# Design review: a minibinder against a pyruvate:ferredoxin oxidoreductase core domain

The binder covered a surface built largely from loops, flanked by strand and helix, where aromatic side chains lay beside basic and polar ones. That surface belonged to the target, a pyruvate:ferredoxin oxidoreductase core domain-containing protein.

Target sequence: MIPDSKKAILHGPKSAPVTLVGWGSSKGAILDGMEDLKTDGIETNFLQVRYVNPFPTDFVQEALGQARRKIAIENNYSAQMAGLIREKTGIAMDNTIVKFDGRPFSQNEIYEGVKDIIKNGVKEVTVSHA

Starting binder, 86 residues: SEELLQKEAKILFDIYMKKGEGASVDMLLKMIDIIASLSPDPLEGYKEAYEKVKNSNLPEDLKFFVLMGIEDYIEIAEEEEEEANQ

Here is the predicted structure of the unmutated complex.
């Protein structure tokens, strides 16, 4: 039985104006992108979610219930984890950064995606392989 | 018993891998965890489950979500092995 502390982890300050939500192999890129954002004066934290049984509904709900702006980081063809979180907790993400090619996010893609959301108010940023 | 639980989960899991329907992502991940975590080598158990799901008759959307969950189980198992070796 996996303890809840391994099912979801909040990285960075307990409270931040922007909360990044992600899973899978994007952790390193997200953490590195957060450092770039901090240099620009944009403080973030990061909720790492693992989809393991049972889903850590109470922890995720507690972490996101205190979040201001929630940005989902999804490396898939749809925002499926955002949908799962909404189904389990009732909490919707505010924005999504999505990459469809199956490749890991880079540090710069996270940084630029978050800045685009904050500066331009876009609902969804699609990262293209270039 | 844990032996009986694991045996039952393995039988049911194999049925769904062939049938390709009738189970939710949550049910499949629960079966996989029971099978692998109660095996002598849980990390290898999760890796074996990954290959079975990948080669299964599950619809692609369901398969994608289950594979993502197994990757998370593998990451946790690898972390536990690293902690044990330090």
């Amino acid at each position: 039985m996996i303890p809840d502390s391994k099912k979801a982890i909040l990285h960075g300050p307990k409270s931040a104006p922007v909360t990044l939500v992600g899973w899978g192999s994007s952790k390193g890129a997200i953490l590195d992108g957060m450092e770039d954002l901090k240099t620009d004066g944009i403080e973030t934290n990061f909720l790492q979610v693992r989809y393991v049984n049972p889903f850590p509904t109470d922890f995720v709900q507690e972490a996101l219930g205190q979040a201001r702006r929630k940005i989902a980081i999804e490396n898939n063809y749809s925002a499926q984890m955002a949908g799962l979180i909404r189904e389990k907790t009732g909490i919707a993400m505010d924005n999504t950064i999505v990459k469809f090619d199956g490749r890991p996010f880079s540090q710069n893609e996270i940084y630029e995606g978050v800045k685009d959301i904050i500066k331009n108010g876009v609902k969804e940023v699609t990262v293209s392989h270039a | 018993s844990e032996e009986l639980l694991q045996k039952e989960a393995k039988i049911l899991f194999d049925i769904y891998m062939k049938k390709g329907e009738g189970a939710s992502v949550d049910m499949l991940l629960k079966m996989i965890d029971i099978i692998a975590s109660l095996s002598p080598d849980p990390l290898e158990g999760y890796k074996e489950a990954y290959e079975k799901v990948k080669n299964s008759n599950l619809p692609e959307d369901l398969k994608f979500f289950v594979l993502m969950g197994i990757e998370d189980y593998i990451e946790i198992a690898e972390e536990e092995e690293e902690e044990a070796n330090q």

Every structure and binding effect described here was computed, and none was measured.

At the start, the binder's second helix placed V25, D26 and L29 against target Y51. Its fourth helix laid F65 and M68 on a largely hydrophobic patch around target Y51 and M81, then presented acidic side chains to target R50 and K6. The starting design served as the first running best.

## 1. D26→Q and E71→W

Under D26→Q and E71→W, the predicted interface became much weaker. In the second helix, D26 had hydrogen-bonded to target Y51 and N53 and formed a salt bridge with target K88, which neutral glutamine could not reproduce. E71, in the fourth helix, had lacked a steady partner. The variant had no reliable pose, leaving the cause uncertain, and was discarded.

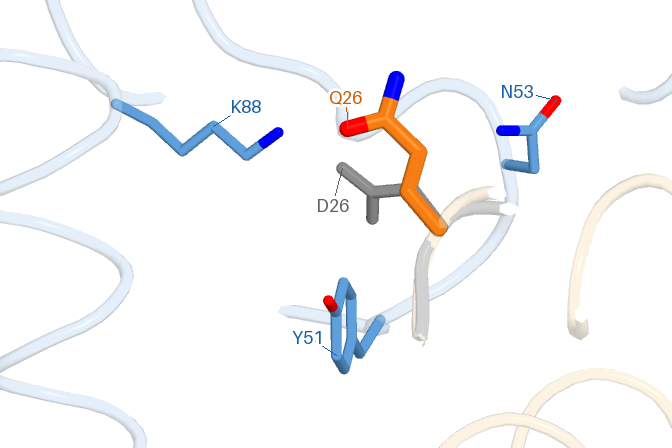
D26→Q overlaid on the earlier pose, with the old side chain gray, the new one orange, and target Y51, N53 and K88 blue. Throughout, dashed lines are the polar contacts of just the one model drawn; the text follows the consensus of the predictions, so the two can differ.

## 2. F64→N, E71→W and D72→N

Given F64→N, E71→W and D72→N, predicted binding rose. W71 packed against target G24, S25 and K27, plausibly because a broad ring suits the exposed backbone around a glycine. N72 stayed against target R50, but its hydrogen bond went to the backbone of target G24 instead of Y51. N64 gave up the phenylalanine's packing on target N76 and only grazed N75.

The pose also shifted: binder L29 reached target W23, binder D33 hydrogen-bonded to target Y51, and binder D26 lost its links to Y51 and K88. All three replacements were carried forward, their individual shares unknown.

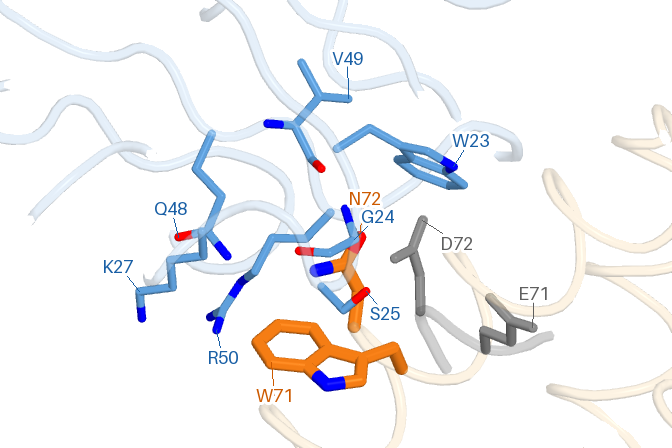
D72→N and E71→W beside target G24, S25, K27 and R50.

## 3. D26→Q and L62→K

With D26→Q and L62→K, the variant was expected to surpass the running best in binding. Q26 preserved the contacts with target N53 and added packing on V52, while position 62 merely brushed target Q80 before and after. Both replacements were kept. D26→Q had also appeared in variant 1, but the aspartate now had no salt bridge to lose, which may help explain the contrast.

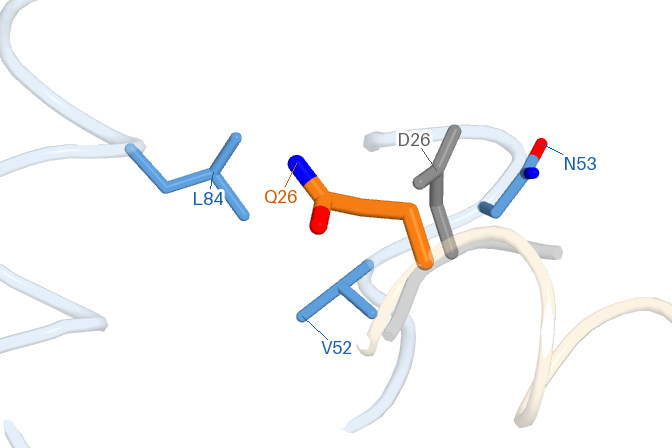
D26→Q near target V52, N53 and L84.

## 4. Q26→N and W71→E

Q26→N and W71→E made modelled binding far weaker. The shorter N26 retained only its backbone hydrogen bond to target N53. E71 hydrogen-bonded to target S25 but no longer covered G24 or K27, and binder M68 and N72 also lost contacts with that loop. A new polar bond apparently could not repay the lost packing, and the running best stood.

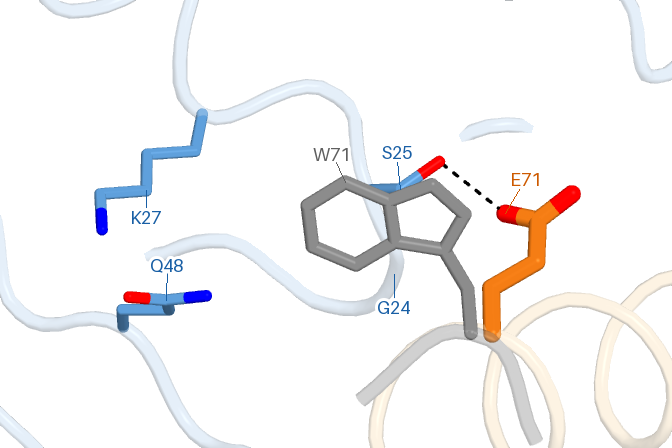
W71→E beside target G24, S25 and K27.

## 5. F65→N, M68→Y and E79→Q

Under F65→N, M68→Y and E79→Q, the computed interface weakened sharply, and no dependable pose emerged. Binder F65 had packed against target W23, V52, Q80 and M81, binder M68 had lain along target W23 to S25, and binder E79 had paired with target R50. Losing a hydrophobic ring, crowding the loop or removing the charge could each have contributed. None was retained.

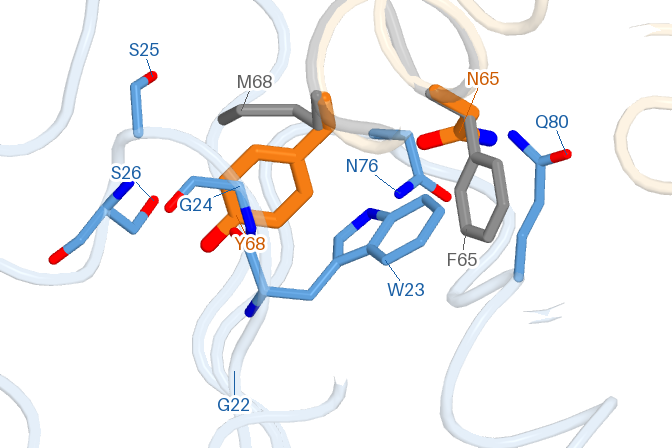
M68→Y and F65→N overlaid on the earlier pose, near target W23, G24, S25 and Q80.

## 6. Q26→L and E80→R

Given Q26→L and E80→R, predicted binding stayed about level. L26 kept the glutamine's contacts and reached target L84, suggesting that position 26 did not need an amide. R80 packed on target I2, which the glutamate had hardly touched, while binder F65 lost target M81. The running best was unchanged.

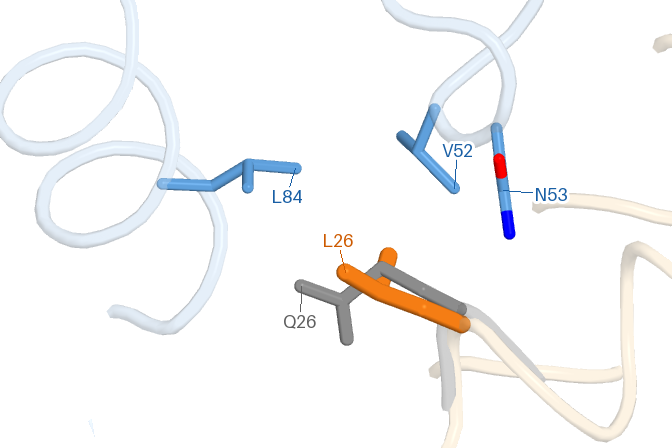
Q26→L near target V52, N53 and L84.

## 7. F65→L and E80→L

With F65→L and E80→L, the variant was expected to fall far short of the running best. Leucine at 65 left the phenylalanine's patch and touched only target N76, while binder D61 lost its hold on target N76, Y77 and S78. L80 remained as marginal as the glutamate. Binder I76 and E79 gained contacts with target K6, apparently too little compensation, and both replacements were dropped.

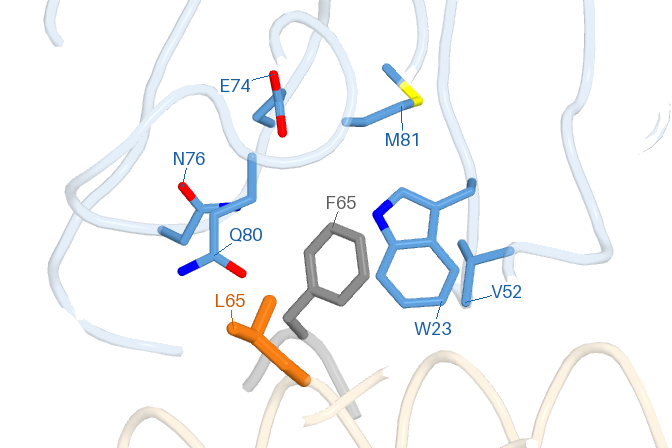
F65→L among target W23, V52, N76, Q80 and M81.

## 8. W71→T and N72→E

W71→T and N72→E made predicted binding much weaker. E72 looked well placed, keeping the asparagine's contacts while adding a hydrogen bond to target Q48 and a salt bridge with R50. The small T71, however, scarcely reached target G24 and S25, and binder M68 lost S25. Reduced coverage of this loop probably outweighed the polar gains, and the pair was set aside.

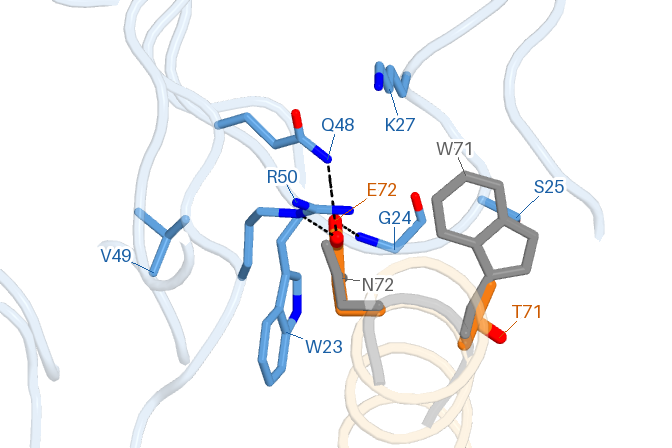
N72→E and W71→T near target G24, S25, Q48 and R50.

## 9. F65→Y and G69→A

Under F65→Y and G69→A, the modelled interface became far weaker, with no trustworthy pose. Tyrosine added a hydroxyl to a ring that had rested in mostly nonpolar surroundings. Alanine added a methyl group where glycine had lightly touched target W23 and R50. Either may have crowded a close fit, and neither was kept.

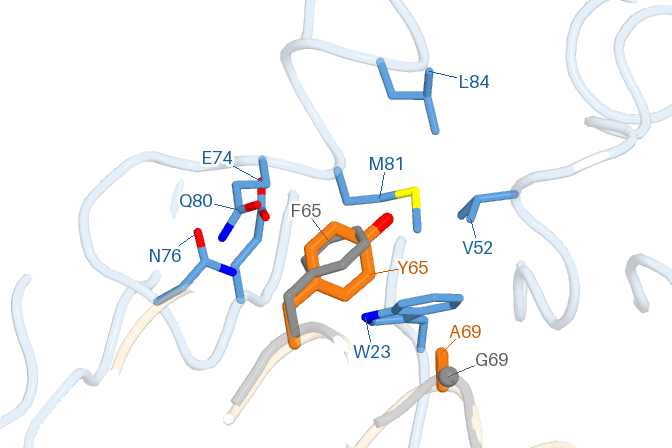
F65→Y and G69→A overlaid on the earlier pose, near target W23, V52 and M81.

## 10. M68→I and E83→R

Given M68→I and E83→R, predicted binding dropped steeply. The shorter, branched I68 still packed on target W23 and G24 but missed S25 and N75. R83 turned a salt bridge with target K6 into a close meeting of positive charges. Binder D61 also lost contacts with target N76 to S78. Both poorer reach and repulsion were plausible causes, and the variant was discarded.

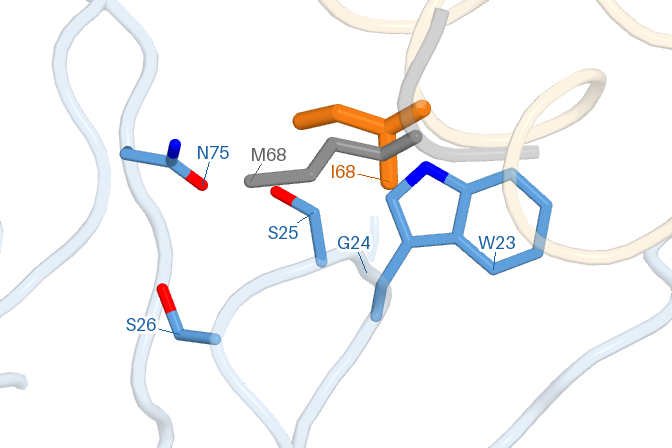
M68→I beside target W23, G24, S25 and N75.

## 11. F65→I, W71→G and N72→E

With F65→I, W71→G and N72→E, expected binding fell well below that of the running best. The variant removed the rings that had covered the target's W23 patch and G24 loop, and introduced a helix-destabilizing glycine. No pose was reliable enough to show whether E72 again paired with target R50. Nothing was carried forward.

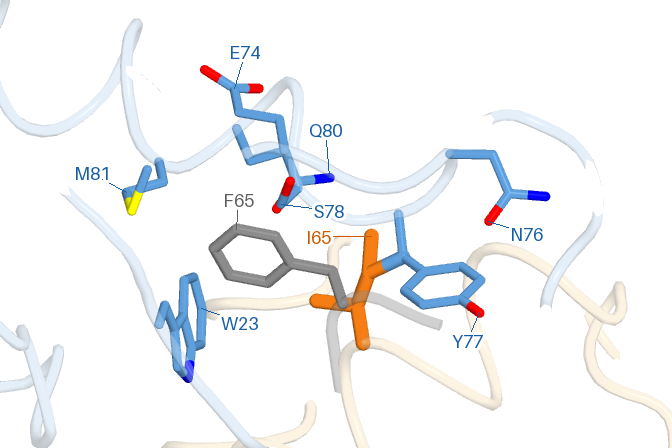
F65→I near target W23, N76, Q80 and M81.

## 12. Q26→M and F65→M

Q26→M and F65→M made computed binding much weaker. M26 still packed on target V52 and N53 but lost the backbone hydrogen bond. M65 reached target W23 and Q80 while missing V52 and M81, and binder D61 lost contacts with target N76 and Y77. A flexible chain seemed a poor substitute for a flat ring, though position 26 may have contributed. Both were dropped.

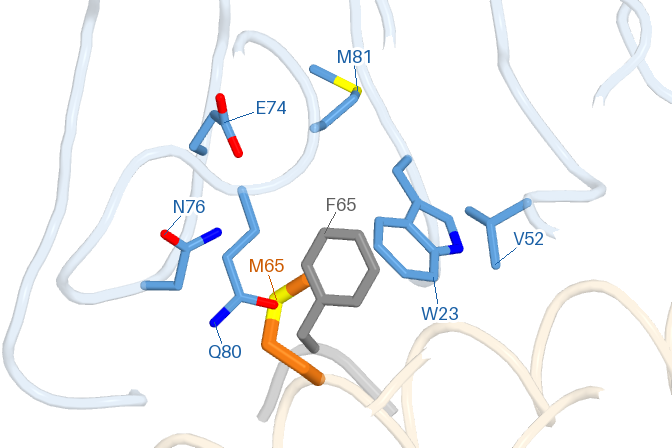
F65→M among target W23, V52, Q80 and M81.

## 13. F65→W and E79→Y

Under F65→W and E79→Y, the predicted interface weakened greatly and the pose became uncertain. Tryptophan may have been too large for the phenylalanine's site beside target W23 and M81, while tyrosine could not maintain the glutamate's salt bridge with target R50. The running best remained in place.

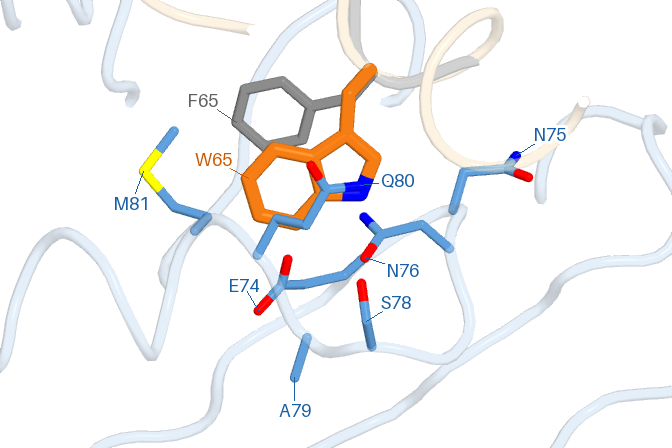
F65→W and its surroundings, including target N76, Q80 and M81, overlaid on the earlier pose.

## 14. G69→K and W71→Y

Given G69→K and W71→Y, modelled binding dropped sharply, leaving no credible pose. Lysine brought bulk and positive charge to a position close to target W23 and R50. Tyrosine offered the target's G24 loop a smaller ring than tryptophan, but could not be judged separately. Neither was retained.

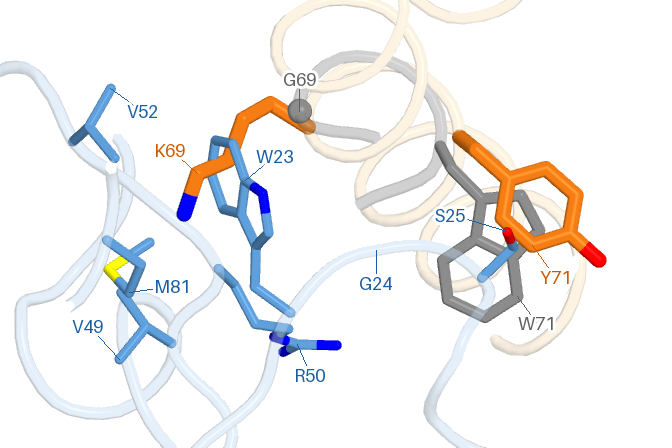
W71→Y and G69→K overlaid on the earlier pose, near target W23, G24, S25 and R50.

## 15. D61→E and E80→M

With D61→E and E80→M, the variant was expected to bind better than the running best. E61 preserved the aspartate's contacts with target N76, Y77 and S78, though it lost the side-chain hydrogen bond to target Q80. Binder M80 packed on target I2 and K6, which the glutamate had only skimmed, so a long nonpolar chain may have suited this edge. Binder I76 and E79 also reached K6, while binder N72 lost its bond to target G24. Both replacements were carried forward.

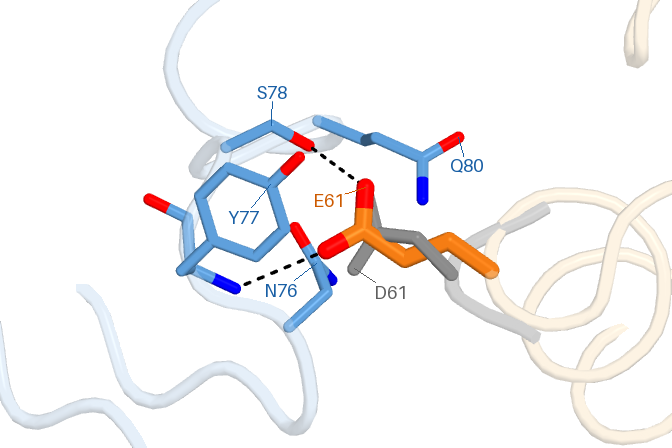
D61→E beside target N76, Y77, S78 and Q80.

## 16. F65→L and E83→D

F65→L and E83→D made predicted binding far weaker. D83 kept the salt bridge with target K6, whereas L65 abandoned target W23, V52, Q80 and M81 for Y77. Binder L29 lost W23 and V52 too. Together with variant 7, this pointed toward the leucine as the likelier cause, and the pair was discarded.

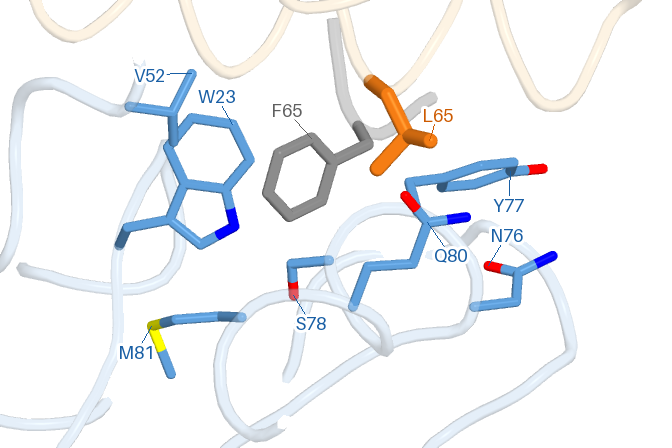
F65→L among target W23, V52, Y77 and M81.

## 17. W71→L and I76→Q

Under W71→L and I76→Q, the computed interface became much weaker and lacked a convincing pose. Leucine offered less surface to target G24, S25 and K27. Glutamine put a polar group where isoleucine had packed against target I2, K6, R50 and Y51. Either could have loosened the fourth helix's hold, and neither was kept.

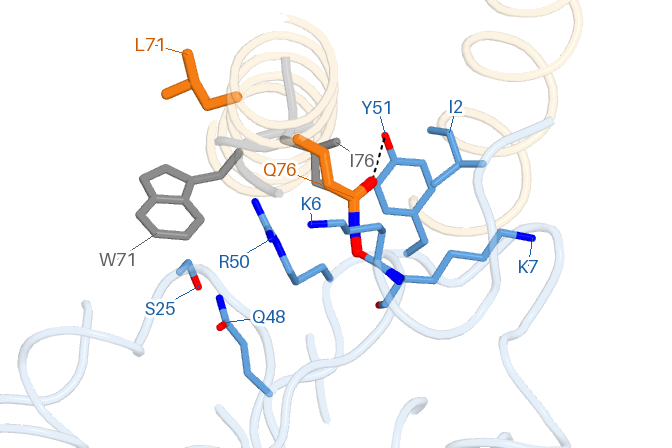
I76→Q and W71→L near target I2, K6, S25, R50 and Y51.

## 18. K30→A, E61→K and E79→K

Given K30→A, E61→K and E79→K, predicted binding dropped heavily, and no pose could be trusted. Alanine removed the chain that had packed on target N53. K61 could not accept the glutamate's hydrogen bonds from target Y77 and S78, and K79 put positive charge where an acid had bridged target K6 and R50. These reversals were plausible causes, and the variant was dropped.

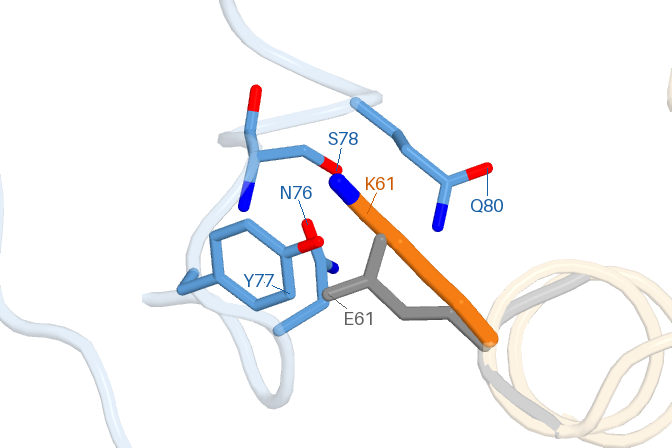
E61→K overlaid on the earlier pose, beside target N76, Y77, S78 and Q80.

## The resulting design

Variant 15 was the best overall, with a confidently modelled interface and far better predicted binding than the start. It carried D26→Q, D61→E, L62→K, F64→N, E71→W, D72→N and E80→M.

Final sequence: SEELLQKEAKILFDIYMKKGEGASVQMLLKMIDIIASLSPDPLEGYKEAYEKVKNSNLPEEKKNFVLMGIWNYIEIAEEMEEEANQ

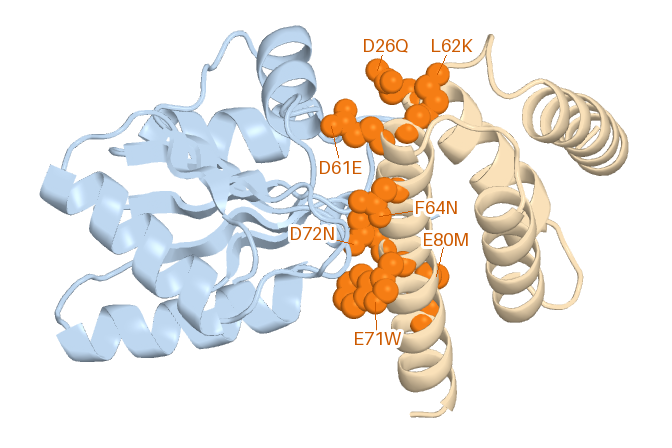
The final complex, with the target pale blue, the binder pale orange, and side chains that differ from the start as orange spheres.

## What the target wanted from a binder

Because replacements always came in groups, preferences at single positions remained inferences. The predictions favored two aromatic anchors on the binder: F65 against target W23, V52, Q80 and M81, and W71 across target G24, S25 and K27. Between them, they favored a flexible M68 and a minimal G69, followed by N72 against target V49 and R50.

Around these anchors, the models favored an acid at binder 61 for the target loop from N76 to S78, and acids at 75, 79 and 83 facing target K27, R50 and K6. Nonpolar I76 and M80 suited the edge at target I2. On the second helix, glutamine or perhaps leucine at 26 suited target V52 and N53, supported by binder L29 on target W23 and binder D33 on target Y51.

The predictions argued against replacing either anchor, even with another aromatic residue, against enlarging G69, and against positive charge at binder positions 61, 79 and 83. Extra polar contacts did not rescue variants that had lost an anchor's packing.